# Reviewing a minibinder against a RinA family transcriptional regulator

The target is a RinA family transcriptional regulator, or possibly one domain of it: MELAVATKKGVFNRVEAILYCYPQMKKEIQMIRESIMFDKEEIDENTGGGRPSLPGKPTERIATRLAMDKDLEKLERTVKAVEEVYNSLPDEYRRLIQLRYWTSRQYRWEQKMTWERIANELHISRPTVFRMRKEVIEAIAKRLERE

The starting design is an 85-residue minibinder: MSRRRRRRRRRRRLRRRFRRFMRLFAQYMQYLDNVDDDDDEGELSAESAIAYLREHGLITDEDEAFLRGFDDSALGYLAWLGLNQ

Computed backbone of the complex, before any changes:
Amino acid sequence: MELAVATKKGVFNRVEAILYCYPQMKKEIQMIRESIMFDKEEIDENTGGGRPSLPGKPTERIATRLAMDKDLEKLERTVKAVEEVYNSLPDEYRRLIQLRYWTSRQYRWEQKMTWERIANELHISRPTVFRMRKEVIEAIAKRLERE
Amino acid sequence: MSRRRRRRRRRRRLRRRFRRFMRLFAQYMQYLDNVDDDDDEGELSAESAIAYLREHGLITDEDEAFLRGFDDSALGYLAWLGLNQ
């Protein structure tokens, strides 16, 4: 009898996933808002029953349509929490987040910057980089609890 | 078959495919919650997720190739959507 979401490990994992997907979440919020505004504009002009036209976008926008109707408020709160914590952190913590979670790479599957390489880049010890990672995730988790 | 109907059919197939991946990534997240590990590299990566799904026969080679075309942020978003279903 286990509720996986309630465990400390489960919370840690979910917050870390949010950090990884933050850049996509920002894109999705913008796309959802544009789609809502476009539909509202179309309805005002086509009161006589015209169908709203949706922007035809490549495969990368399919996820937006799956989430559009119920997740915008939750998505916005999640992004806000990440941004507030990020902006309150010292520069080395922000650099850690950028290096681990927000780095663009040409061959993503071949190379993710390891914690050892991040520690070397930031000129800190391995135990220190893992402590900083934990502090970041816990700060975001605590901020999300207030939402 | 008209271009409009073909487009709608394609979109429905893509939605179903994405919903399946959302469920599979949610299953992977649940697996991670129950793994007792000291992995210093972190457990959340697209590579680890796909390895898990492939090892358990949950995705085909075609699925794997398709998923590898997305960046980590997009795959993380699919996982987030799956967890919020």
């Amino acid at each position: 009898m286990e509720l996986a979401v309630a465990t400390k490990k489960g919370v840690f994992n979910r917050v870390e996933a949010i950090l990884y997907c933050y850049p996509q979440m920002k894109k999705e919020i913008q796309m959802i808002r544009e789609s809502i505004m476009f539909d509202k504009e179309e309805i005002d002009e086509n009161t006589g029953g015209g169908r709203p036209s949706l922007p035809g976008k490549p495969t990368e926008r399919i996820a937006t349509r799956l989430a559009m109707d119920k997740d915008l408020e939750k998505l916005e709160r999640t992004v806000k929490a990440v941004e507030e914590v990020y902006n309150s952190l010292p520069d080395e913590y922000r650099r850690l987040i950028q290096l681990r979670y927000w780095t663009s790479r040409q061959y993503r599957w071949e190379q993710k910057m390891t914690w050892e390489r991040i520690a070397n880049e930031l000129h800190i010890s391995r135990p220190t980089v893992f402590r900083m990672r934990k502090e970041v995730i816990e700060a975001i988790a605590k901020r999300l609890e207030r939402e | 078959m008209s271009r409009r109907r073909r487009r709608r059919r394609r979109r429905r197939r893509l939605r179903r495919r994405f919903r399946r991946f959302m469920r599979l990534f949610a299953q992977y997240m649940q697996y991670l919650d129950n793994v007792d590990d000291d992995d210093d590299e972190g457990e959340l990566s697209a590579e680890s997720a796909i390895a898990y799904l492939r090892e358990h026969g949950l995705i085909t080679d075609e699925d794997e190739a398709f998923l590898r075309g997305f960046d980590d942020s997009a795959l993380g978003y699919l996982a987030w959507l799956g967890l919020n279903q």

The site is mostly helical. One target stretch runs from Lys9 to Glu28 and another from Thr59 to Thr78, mixing nonpolar side chains with charged ones, and loop residues such as Arg105, Arg108 and Lys112 also border the binder. The binder approaches mainly with helix 1, helix 4 and the loop after helix 1.

All structures and outcomes here come from computation, and no affinity was measured. Each design is made from, and compared with, the best one so far, called the working design.

## Design 1: Glu41→Tyr and Ala74→Ser

Binder loop residue Glu41 has no stable target contact, while Ala74 in helix 4 grazes the target's Gln24. The pair ranks worse. Tyr41 finds no partner, and Ser74 hydrogen-bonds to Gln24. That bond may not repay the cost of taking a hydroxyl out of water, though neither swap is tested alone.

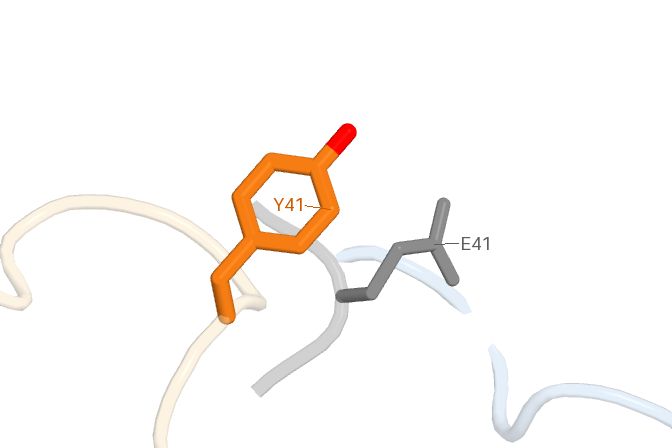
Glu41→Tyr, with the old binder overlaid on the new pose, old side chain gray and new one orange; target residues, blue in close-ups, are too distant to appear. Throughout, dashed lines are the polar contacts of just the one model drawn; the text follows the consensus of the predictions, so the two can differ.

## Design 2: Met29→Trp

Met29, in binder helix 1, rests against the target's Asn13. With this swap, predicted affinity is far lower. No reliable pose emerges, so there are no new contacts to read. A rigid indole may simply not fit where flexible methionine does.

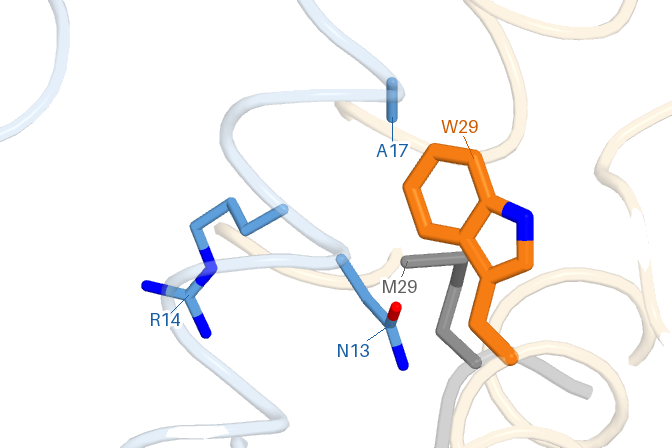
Met29→Trp beside target Asn13, Arg14 and Ala17.

## Design 3: Arg19→Pro and Glu41→Ile

Arg19 in binder helix 1 brushes the target's Leu66, and Glu41 has no regular partner. This design underperforms in silico. Neither new residue holds a contact, the pose moves, and hydrogen bonds to target Tyr20 and Lys74 disappear. Proline, which disrupts helices, is the likelier cause.

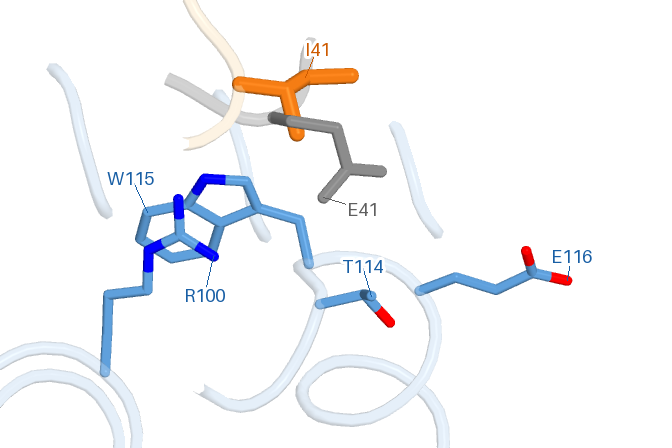
Glu41→Ile with target Arg100, Thr114, Trp115 and Glu116.

## Design 4: Arg10→Ser

Arg10 sits in binder helix 1 without a lasting target contact. The ranking is essentially unchanged. Serine makes none either, although the pose adjusts and binder Phe18 trades target Ile62 for Arg65. The starting design remains the working design.

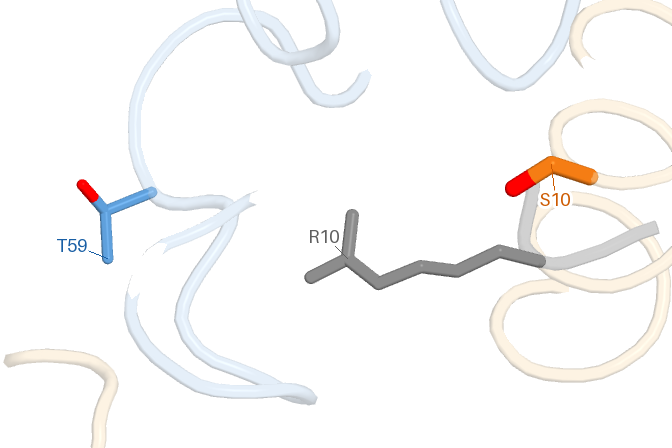
Arg10→Ser near target Thr59.

## Design 5: Glu41→Tyr and Asp72→Asn

The swap at the binder's unengaged Glu41 returns, now with one at Asp72, which lies in helix 4 just within reach of target Arg108. Computed binding holds level. Tyr41 stays free and Asn72 keeps the same faint contact. Tyrosine's apparent harmlessness here points toward Ser74 as the liability in design 1.

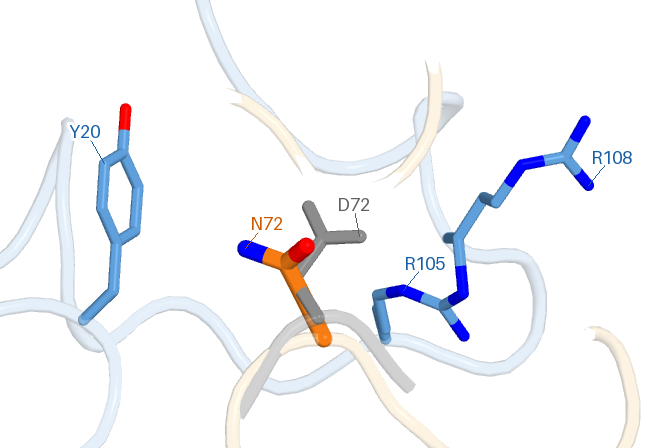
Asp72→Asn with target Tyr20, Arg105 and Arg108.

## Design 6: Asp40→Glu and Ala74→Phe

Binder loop residue Asp40 has only marginal contact with target Arg126, as Ala74 does with Gln24. Predicted affinity is higher, and this becomes the working design. Glu40 has no steady partner, whereas Phe74 lies against target Gln24 and Ala63. The ring plausibly fills space that alanine leaves empty, though the pairing prevents firm credit.

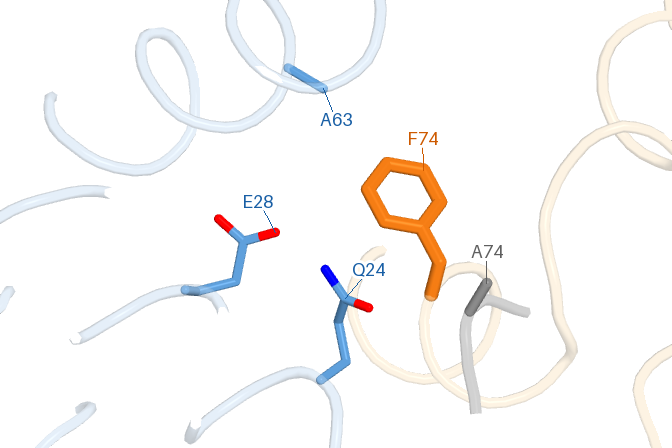
Ala74→Phe with target Gln24, Glu28 and Ala63.

## Design 7: Ser45→Ala and Asp72→Thr

The binder's loop residue Ser45 skims target Lys112, and Asp72 now skims Trp109. Computed binding goes down. The binder adopts a different pose, with Ala45 out of contact and Thr72 only grazing target Gln24 and Arg105. Serine and aspartate often stabilize the starts of helices, so the cost could lie within the binder.

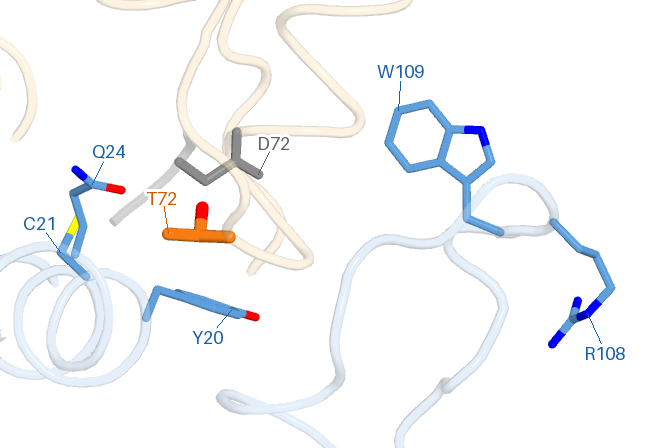
Asp72→Thr with target Tyr20, Gln24, Arg108 and Trp109.

## Design 8: Met22→Ile and Tyr77→Phe

Met22 in binder helix 1 lightly touches target Leu66. Tyr77 in helix 4 nestles among target Gln24, Met25, Glu28 and Leu75. The design ranks better, and both swaps carry forward.

Ile22 keeps the light contact, while Phe77 exchanges Leu75 for Ala67. Elsewhere, binder Glu43 gains a salt bridge to target Arg133 and a hydrogen bond to Trp115. Dropping the hydroxyl may let the ring settle better between the target helices, but the two swaps are not separated.

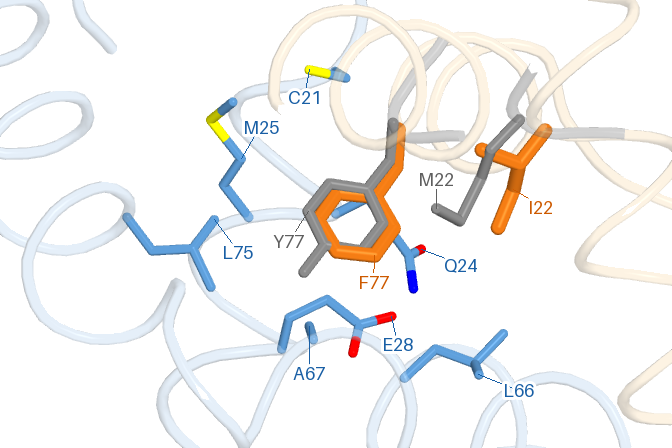
Tyr77→Phe and Met22→Ile with target Gln24, Met25, Glu28, Leu66 and Ala67.

## Design 9: Gly76→Met

Gly76, in binder helix 4, just reaches the target's Cys21. The swap outperforms in silico and joins the working design. Met76 covers target Tyr20 and Cys21, and binder Phe77 and Trp80 now meet Cys21 too. Methionine probably helps both by burying nonpolar surface and by favoring a helix more than glycine does.

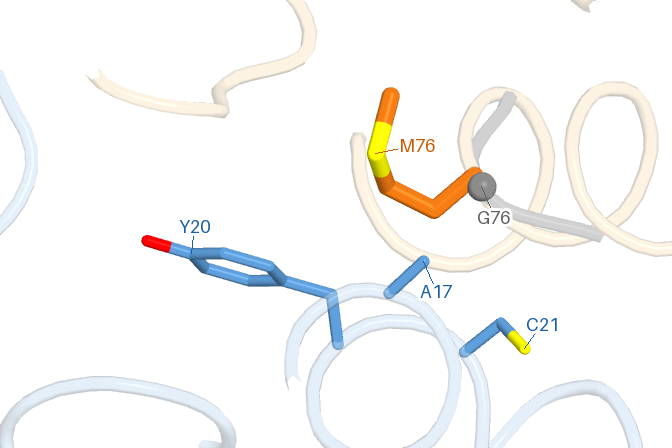
Gly76→Met with target Ala17, Tyr20 and Cys21.

## Design 10: Phe77→His

The binder's Phe77 contacts target Cys21, Gln24, Met25, Glu28 and Ala67. Histidine is expected to hurt. It hydrogen-bonds to Glu28 but gives up Met25 and Ala67, and the pose shifts. This spot appears to value a nonpolar ring over an added polar bond.

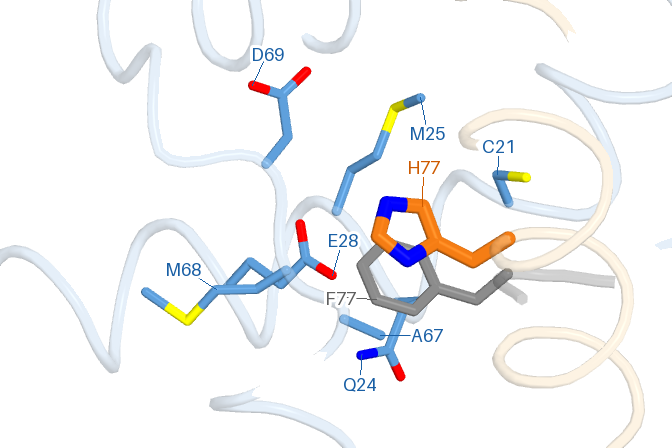
Phe77→His with target Cys21, Gln24, Met25, Glu28 and Ala67.

## Design 11: Leu67→Ala and Gln85→His

Leu67 in binder helix 3 has no consistent target contact, and terminal Gln85 brushes target Lys70. Predicted affinity is lower. Neither replacement engages the target, and binder Glu43 and Phe77 lose contact with target Trp115 and Cys21, respectively. Leu67 may support the binder's own fold, but the contacts leave the cause open.

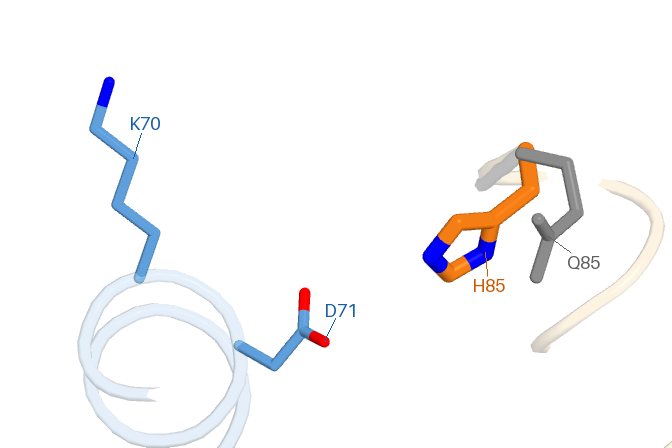
Gln85→His near target Lys70 and Asp71.

## Design 12: Phe18→Tyr and Leu83→Met

Phe18 in binder helix 1 leans on target Thr59 and Ile62, and Leu83 in helix 4 on Arg14. The result ranks about even with the working design, which stays. Both replacements keep those partners, suggesting room for conservative changes.

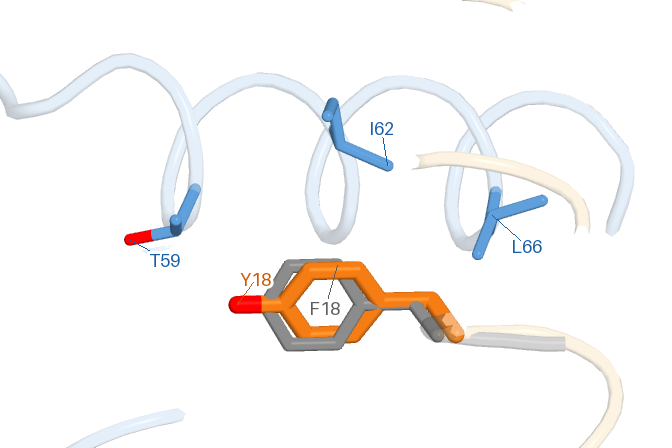
Phe18→Tyr with target Thr59, Ile62 and Leu66.

## Design 13: Leu44→Trp

From the binder's loop, Leu44 tucks against target Glu16, Ala17 and Tyr20. Computed binding goes down sharply. Trp44 abandons that patch, making only a backbone hydrogen bond to target Lys112. The pose shifts, and binder Ser73 loses its hold on target Tyr20 and Pro23. The indole seems too large for leucine's niche.

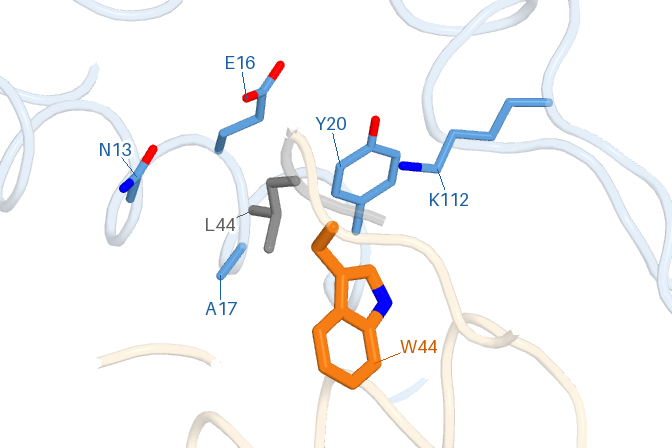
Leu44→Trp with target Glu16, Ala17, Tyr20 and Lys112.

## Design 14: Ser73→Asn and Phe77→Ala

Ser73 in binder helix 4 hydrogen-bonds to the target backbone at Tyr20 and Gln24 and sits against Pro23. Phe77 spans the surface from target Cys21 to Ala67. Together the swaps rank far worse. In a shifted pose, Asn73 only skirts target Tyr20 and Tyr101 to Ser104, and Ala77 retains just Cys21. Losing either the close polar fit or the ring could account for the fall.

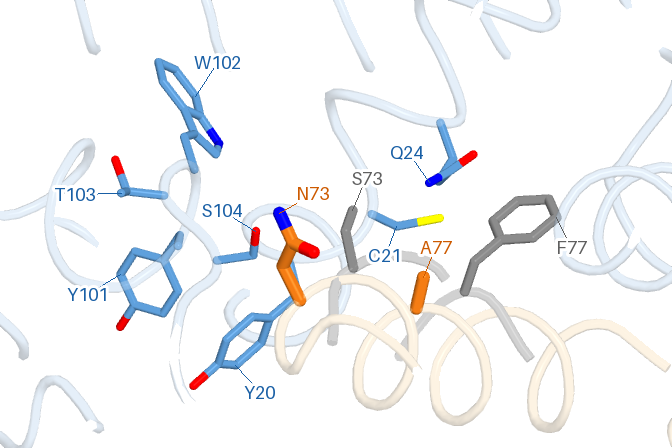
Phe77→Ala and Ser73→Asn with target Tyr20, Cys21, Gln24 and Tyr101 to Ser104.

## Design 15: Asp33→Tyr and Leu44→Asn

Asp33 in binder helix 1 hydrogen-bonds to target Asn13 and pairs with Arg14, while Leu44 covers Glu16, Ala17 and Tyr20. The design underperforms by a wide margin in silico. Neither new side chain keeps a contact, and helix 1 loses packing as the pose moves. A charge pair and a nonpolar anchor vanish together, so their shares are unknown.

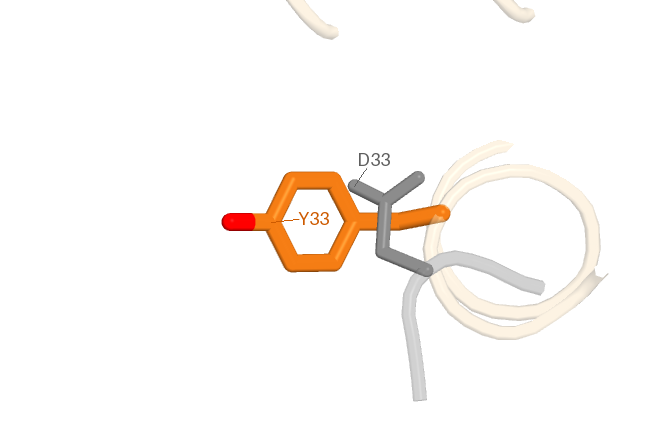
Asp33→Tyr, with the old binder overlaid on the new pose and no target residue near enough to draw.

## Design 16: Phe18→Tyr and Phe70→Tyr

Binder Phe18 touches target Thr59 and Ile62, and loop residue Phe70 also meets Thr59. Predicted affinity is about the same. Both tyrosines hydrogen-bond to Thr59, and Tyr18 retains its packing. The new bonds may merely replace bonds to water.

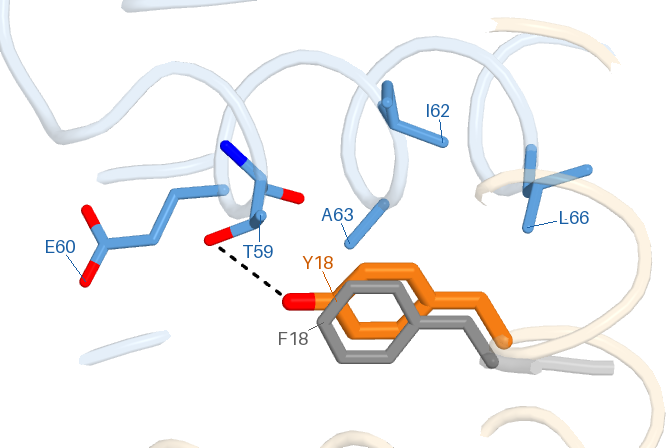
Phe18→Tyr with target Thr59, Glu60, Ile62, Ala63 and Leu66.

## Design 17: Leu67→Asn and Arg68→His

In binder helix 3, Leu67 has no settled target partner and Arg68 makes a backbone hydrogen bond with target Arg108. These swaps are expected to hurt. Asn67 grazes Arg108 and His68 rests on target Trp109, while helix 4 loses contacts with target Cys21 and Pro23. As in design 11, removing Leu67 may loosen the fold that positions helix 4.

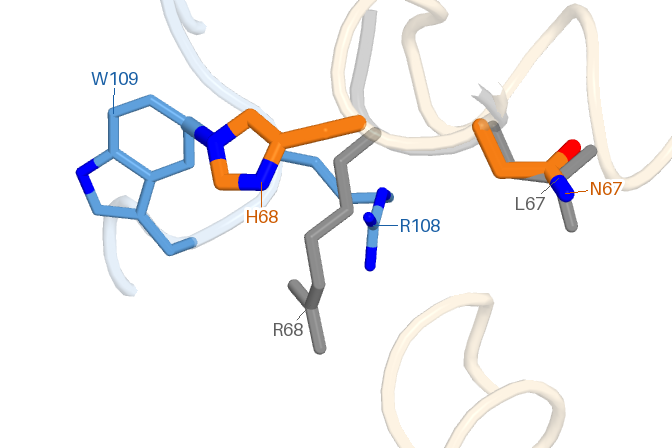
Arg68→His and Leu67→Asn with target Arg108 and Trp109.

## Design 18: Leu14→Val and Phe18→Ile

Both binder residues lie in helix 1 against target Ile62, with Phe18 also reaching Thr59. Computed binding stays roughly where it was. Val14 keeps Ile62 and Ile18 keeps Thr59, so this patch apparently accepts smaller nonpolar side chains.

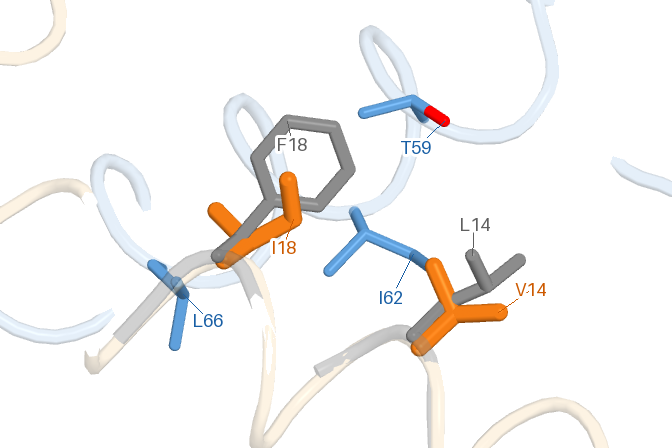
Phe18→Ile and Leu14→Val with target Thr59, Ile62 and Leu66.

## The final design and what the target favors

Design 9 is the best overall, carrying Met22→Ile, Asp40→Glu, Ala74→Phe, Gly76→Met and Tyr77→Phe. It ranks far better than the start, with a confidently predicted interface.

Its sequence is: MSRRRRRRRRRRRLRRRFRRFIRLFAQYMQYLDNVDDDDEEGELSAESAIAYLREHGLITDEDEAFLRGFDDSFLMFLAWLGLNQ

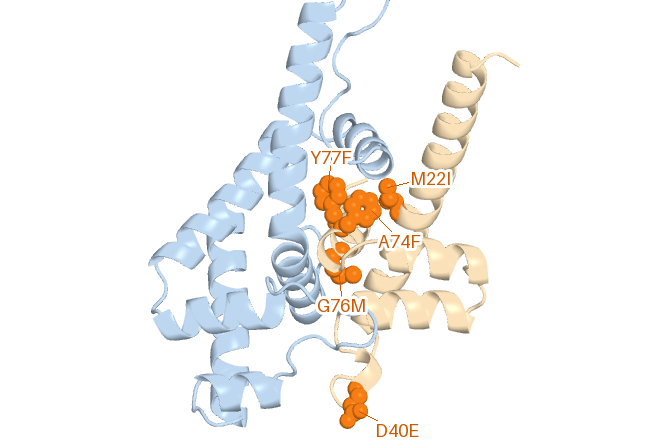
The final complex, with the target pale blue, the binder pale orange and side chains changed from the start as orange spheres.

The predictions favor a largely nonpolar face on binder helix 4. Phe74, Met76, Phe77 and Trp80 cover the target from Tyr20 to Glu28 and reach across to Ala63, Ala67 and Leu75. Methionine at 76 and phenylalanine over histidine at 77 have the most direct support, each from a single swap.

Around that face, the predictions favor keeping medium-sized nonpolar side chains at binder positions 29 and 44, and, on paired evidence, small polar Ser73 against the target backbone and Leu67 in helix 3. Binder acids complement the target's positive residues: Asp33 with Arg14, Asp37 with Lys9, Glu43 with Arg100 and Arg133, and Asp72 with Arg105, although none is tested alone. Binder positions 14 and 18 tolerate varied hydrophobic residues.

The modelled results argue against tryptophan at binder positions 29 and 44, probably against proline within helix 1, and against choosing polar residues over nonpolar packing at 74 or 77 for the sake of a hydrogen bond.